# Designing a minibinder for 17114_t:CDS:1 from Glomeromycetes

The target, 17114_t:CDS:1: MSVETSVSAPPPPISRYGNINSIKPIPIQRSGTLTIKELRPWIRGFDITCIILQHLSRRILKTQQEVELHSFLVADETAVCTLVIWENGQHYRGGDIIHITHGETRVHEGSLELTVNKNFGKIKIIDW

The starting binder: MFEVVEFPEEAQEVIKEYSKELEKKGKKGVIKIKFINVIEFYLNNGDSGDSSKEIKEILKRMEKRLEKQ

Backbone model:
Amino acid sequence: MSVETSVSAPPPPISRYGNINSIKPIPIQRSGTLTIKELRPWIRGFDITCIILQHLSRRILKTQQEVELHSFLVADETAVCTLVIWENGQHYRGGDIIHITHGETRVHEGSLELTVNKNFGKIKIIDW
Amino acid sequence: MFEVVEFPEEAQEVIKEYSKELEKKGKKGVIKIKFINVIEFYLNNGDSGDSSKEIKEILKRMEKRLEKQ
């Protein structure tokens, strides 16, 4: 019987190799202005300008005390992504055009998130 | 897999070219008009589902502000 002896018992799903490869690397310095479509996981030090389309969520991190995380859907001319703001997130709303300096990206629960460096990052609402 | 949701290339090119034309005339108005176009494009081509009303209100506010300039 053909034998399932086929040593072709499937290797662990490709996702297992992907999981192994998902060990978080040290973020790579990427200076300069990027568009959203140019974002890759685990880069830092870039500038980016986008518009806030929608507030997605608010949650409080009790382990850090007093830290509110706000998530937003943001867009530029190339793409959309999720932005997570660690400080003063309540000051932003849909329609704000923002410029981020010292942006960073991370992977959270399988998804890429744009965020801002806690020490050097700034978010400015562009006054028009 | 870990990528952003990219707009179609044709749409990106239209917005880019229009933005270049406007940059020659002034930067503040150009930025606002660029992002109005981004919102309109998202509404027409993105998955706006339940959020489309909220995003349309954003567009309305931005257009109203632009009229005051």

Every structure here, and every verdict on whether a mutation helps, harms or preserves binding, comes from computation rather than measurement.

Trial 1. F2H+E6D+S51N is predicted to diminish binding relative to the starting design. In the binder's opening loop, Phe2 rests on target Val107 and Gly110, whereas His2 only grazes the surface. The shorter Asp6 stays against target Lys37 but loses the salt bridge. A new hydrogen bond from Asn51 to target Gln54 apparently cannot compensate, so the start remains the best design so far.

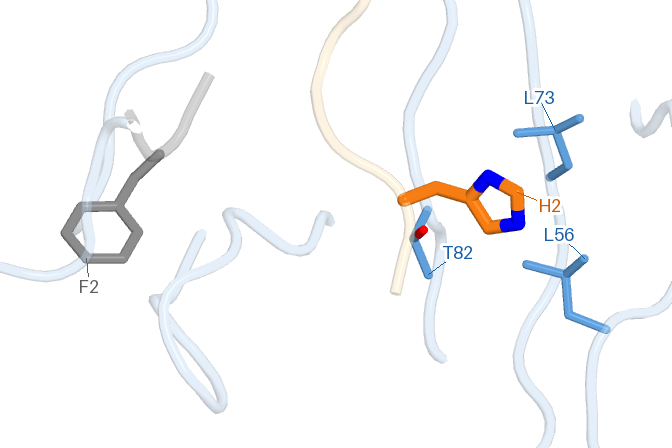
F2H near target Leu56, Leu73 and Thr82, with the old binder overlaid on the new pose (old side chain gray, new orange, target residues blue). The close-ups each come from a single predicted structure, whose polar contacts are dashed; only those that persist from model to model count as bonds in the text.

Trial 2. For E9Q+V38Y+I58L, the predicted effect is strongly negative. No reliable bound structure emerges, leaving the cause uncertain. Gln9 lacks the charge that paired with target Lys37, and tyrosine may be too large for the spot Val38 occupies against target Ala75, Asp76 and Glu77.

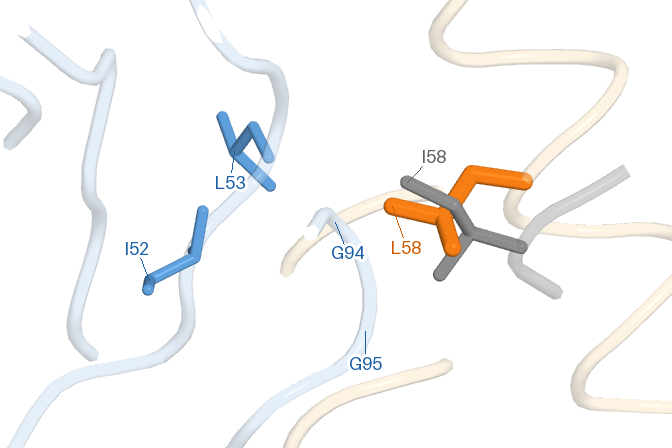
I58L with target Ile52, Leu53, Gly94 and Gly95.

Trial 3. K32A is predicted to boost binding greatly and is carried forward. Both side chains at this second-helix position touch target Trp128, but with alanine the neighboring binder Ile31 also reaches target Ile126. Trading a long, charged chain for a methyl group may let the helix settle against this hydrophobic patch.

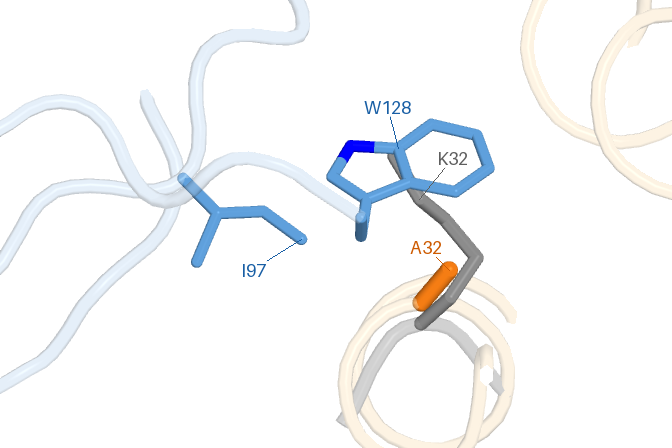
K32A with target Ile97 and Trp128.

Trial 4. V5T is computed to be neutral and is not kept. Threonine, branched like valine, preserves both the packing and the backbone hydrogen bond with target Val80. That bond needs no side-chain atoms, which may explain the tolerance.

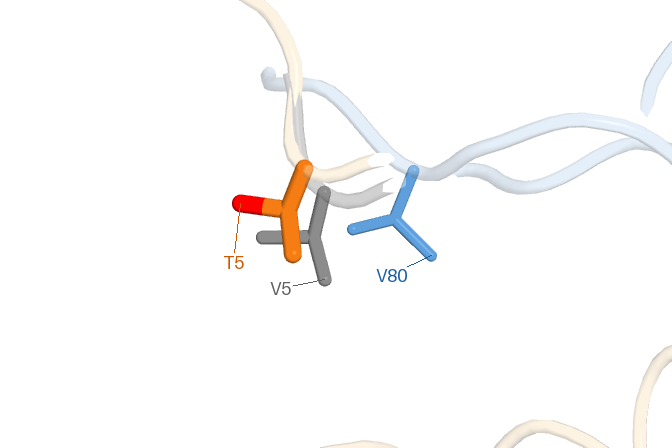
V5T beside target Val80.

Trial 5. E9W+Q12N+K16H leaves predicted binding about the same, so the best design so far stands. Target Lys37 loses its salt bridges to binder Glu6 and Glu9 and its hydrogen bond to Gln12, while the new side chains make little contact. Removing binder Lys16, a like charge near Lys37, may offset those losses.

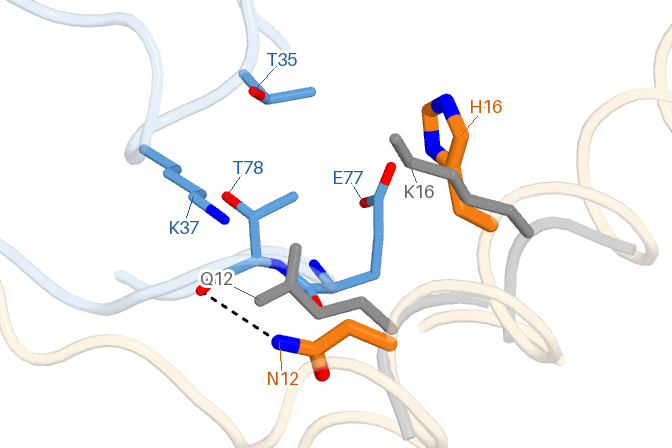
Q12N+K16H with target Thr35, Lys37, Glu77 and Thr78.

Trial 6. E3W+V5T+I39V has a positive predicted effect, and all three mutations are kept. Where Glu3 had no lasting contact, Trp3 lays its broad ring on target Pro41, Val107 and Leu112. Thr5 and Val39 retain their predecessors' contacts, and binder Ile55 now meets target Leu53. The tryptophan's nonpolar packing is a plausible contributor, though it is not tested alone.

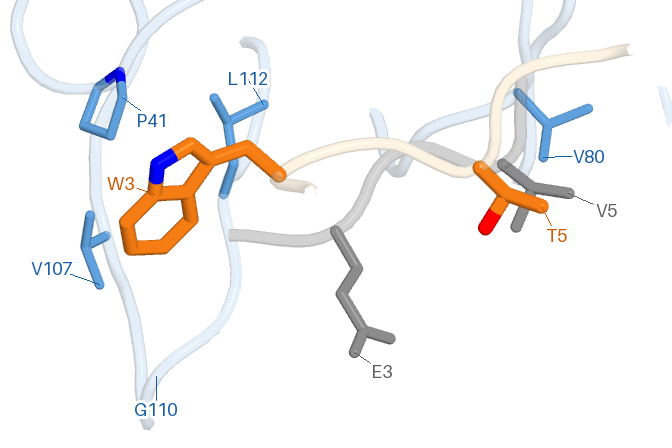
E3W+V5T with target Pro41, Val80, Val107 and Leu112.

Trial 7. I55A is computed to be unfavorable. Ile55, in the binder's third helix, leans on target Leu53, and alanine is too short to maintain that contact. This suggests that even a small hydrophobic contact is worth preserving here.

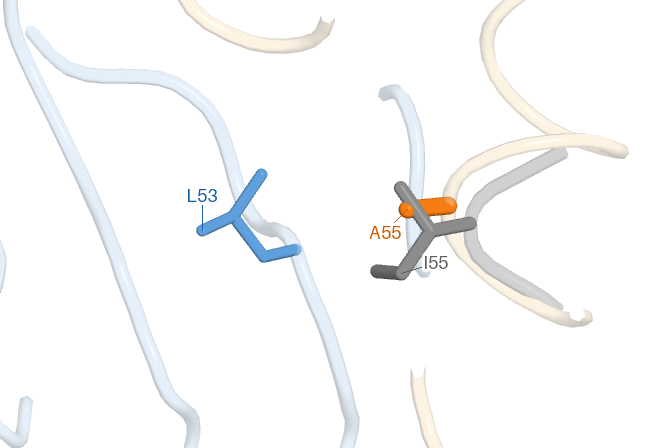
I55A beside target Leu53.

Trial 8. With F7L+N45F+K64E, predicted binding diminishes. Leu7 keeps the backbone hydrogen bond to target Thr78 but gives up the ring's contacts with Ala79 and Val80, while Phe45 and Glu64 find no stable partner. The binder also loses its links from Glu6, Ser51 and Ile55 to target Lys37, Gln54 and Leu53, respectively, so the cost may be spread widely.

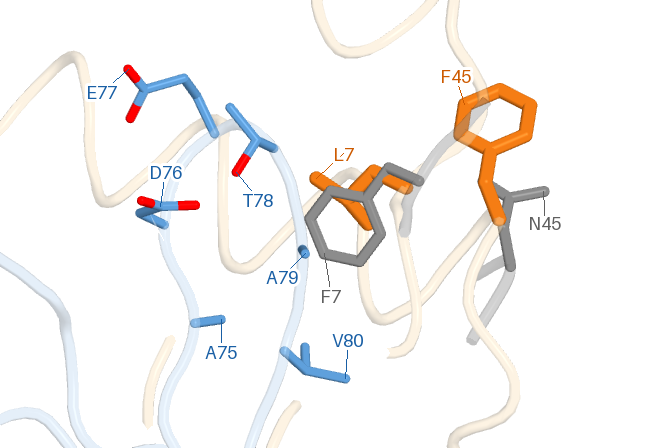
F7L+N45F with the target stretch from Ala75 to Val80.

Trial 9. V39W is predicted to diminish binding sharply. Val39, in the second helix, touches target Ile51, and tryptophan extends to Leu53, Gly94 and Gly95 as well. However, binder Tyr42 comes off target Val80, and binder Ile55 off Leu53. The bulky ring probably makes its new contacts by displacing well-seated neighbors.

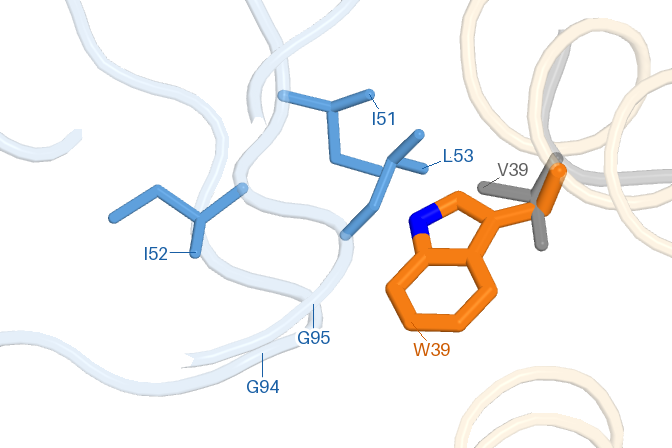
V39W with target Ile51, Leu53, Gly94 and Gly95.

Trial 10. The predicted effect of F7L+E13K+V30P is negative. Leu7 holds on to target Thr78 and Ala79 but not Glu77 or Val80, and binder Glu6 loses its salt bridge. Positions 13 and 30 have no persistent target contact before or after, although proline could alter the binder's second helix.

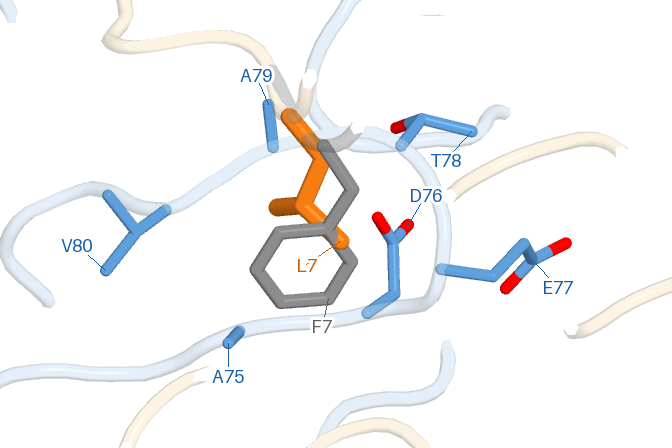
F7L with target residues Ala75 through Val80.

Trial 11. E6I+I31Y+R65D is computed to be highly unfavorable. Tyr31 adds contacts with target Thr49 and Ile97, but the salt bridges from Glu6 to target Lys37 and from Arg65 to target Asp127 disappear. Asp65 also lacks arginine's hydrogen bond to the backbone of target Trp128, and its negative charge probably suits this acidic spot poorly.

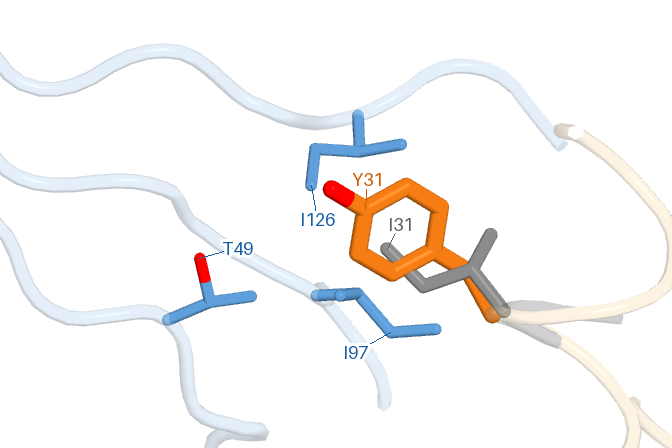
I31Y with target Thr49, Ile97 and Ile126, the old binder overlaid on the new pose.

Trial 12. F7N+Q12D+Y42E has a large negative predicted effect. The variant cannot be placed on the target with confidence. Previously, Phe7 covered target Glu77 through Val80, and Tyr42 lay against target Leu53, Leu73 and Val80. Polar or charged side chains are likely poor substitutes for those rings.

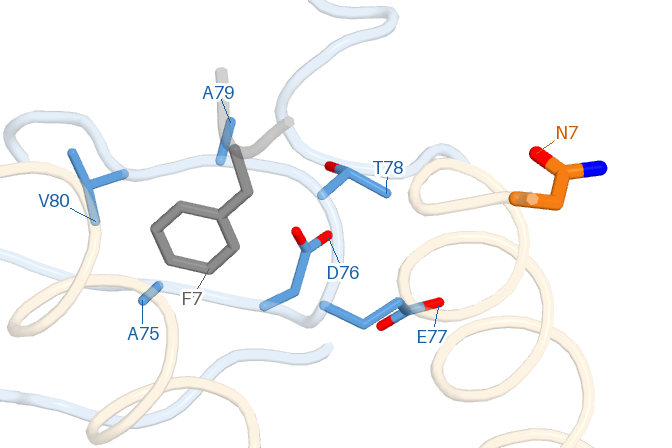
F7N with target Ala75 through Val80, the variant overlaid on the earlier design's pose.

Trial 13. V4I+A32K+S51F is predicted to diminish binding substantially. Val4 nestles against target Ile36, Ala79 and Cys81, while the larger Ile4 only brushes that area. Phe51 replaces a hydrogen bond to target Gln54 with packing. Lys32 hydrogen-bonds to the backbone of target Trp128, yet it reverses the favorable mutation of trial 3 and probably shares the blame.

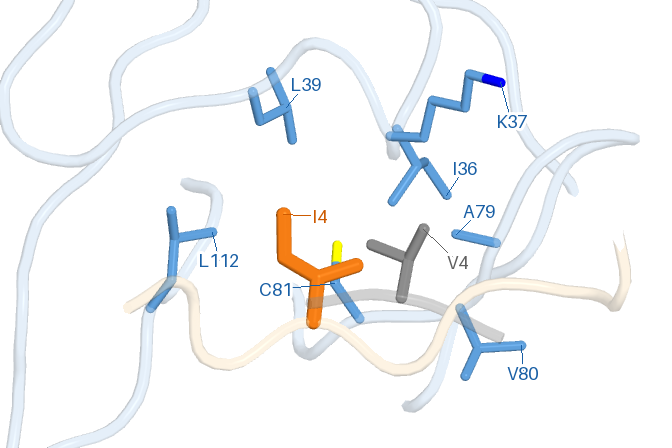
V4I with target Ile36, Ala79, Val80, Cys81 and Leu112.

Trial 14. For F7D+F35Y+M62F, the computed result is very unfavorable. Asp7 loses the packing and backbone hydrogen bond that Phe7 made, the binder shifts, and its Trp3 leaves the hydrophobic patch. Tyr35 gains a hydrogen bond to the backbone of target Thr49 and Phe62 reaches target Gly95, but these gains seem unable to offset the loosened loop.

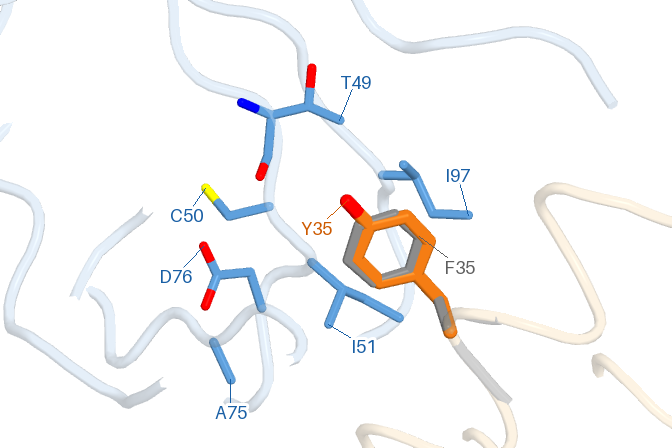
F35Y with target Thr49, Cys50, Ile51, Asp76 and Ile97.

Trial 15. F7N+M62F+R65Y greatly diminishes predicted binding. Without a trustworthy model of the complex, only the old contacts offer clues. Asn7 removes a hydrophobic group from the loop, Phe62 replaces a flexible methionine against target Ile51 and Trp128, and Tyr65 cannot form a salt bridge with target Asp127.

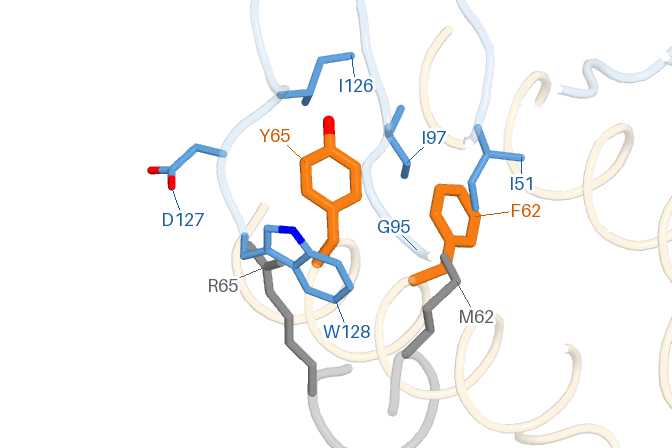
M62F+R65Y with target Ile51, Gly95, Asp127 and Trp128.

Trial 16. F7L+G29N+I31L is computed to be favorable and is carried forward. Leu7 keeps the backbone hydrogen bond to target Thr78 and lies along Glu77 to Ala79. Leu31 still meets target Ile126, Asn29 skims target Trp128, and binder Lys34 gains packing on target Glu77, while Glu6 loses its salt bridge. These contacts do not clearly explain the gain. Since F7L also appears in two unfavorable trials, its companion mutations probably matter.

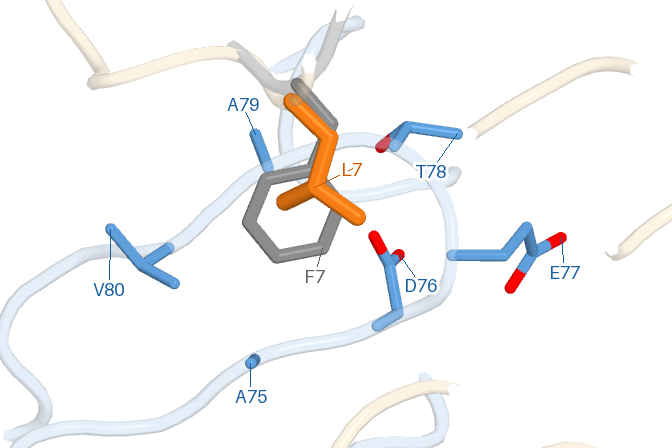
F7L alongside target Ala75 to Val80.

The best design overall carries E3W+V5T+F7L+G29N+I31L+K32A+I39V and is predicted to bind far better than the start.

Its sequence: MFWVTELPEEAQEVIKEYSKELEKKGKKNVLAIKFINVVEFYLNNGDSGDSSKEIKEILKRMEKRLEKQ

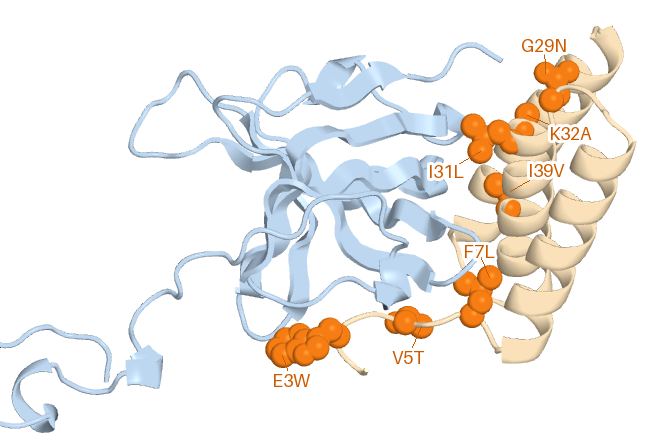
The final complex, with the target pale blue, the binder pale orange and the side chains that differ from the start as orange spheres.

In the binder's opening loop, the predictions favor backbone hydrogen bonds from positions 5 and 7 to target Val80 and Thr78, supported by hydrophobic side chains. That means tryptophan at 3, valine at 4, and leucine or phenylalanine at 7, with either valine or threonine at 5.

Along the helices, they favor nonpolar packing of the appropriate size. Small Ala32 beside target Trp128 has the clearest support. Binder Phe35, Val39 and Met62 gather around target Ile51, while Tyr42 and Ile58 cover target Leu53. Polar links complete the modelled interface, with binder Gln12, Lys34 and Arg65 meeting target Lys37, Glu77 and Asp127, respectively.

Single mutations argue against lysine at binder position 32, tryptophan at 39 and alanine at 55. The predictions also disfavor asparagine or aspartate at 7 and the loss of Arg65, although those changes appear only in combination with others.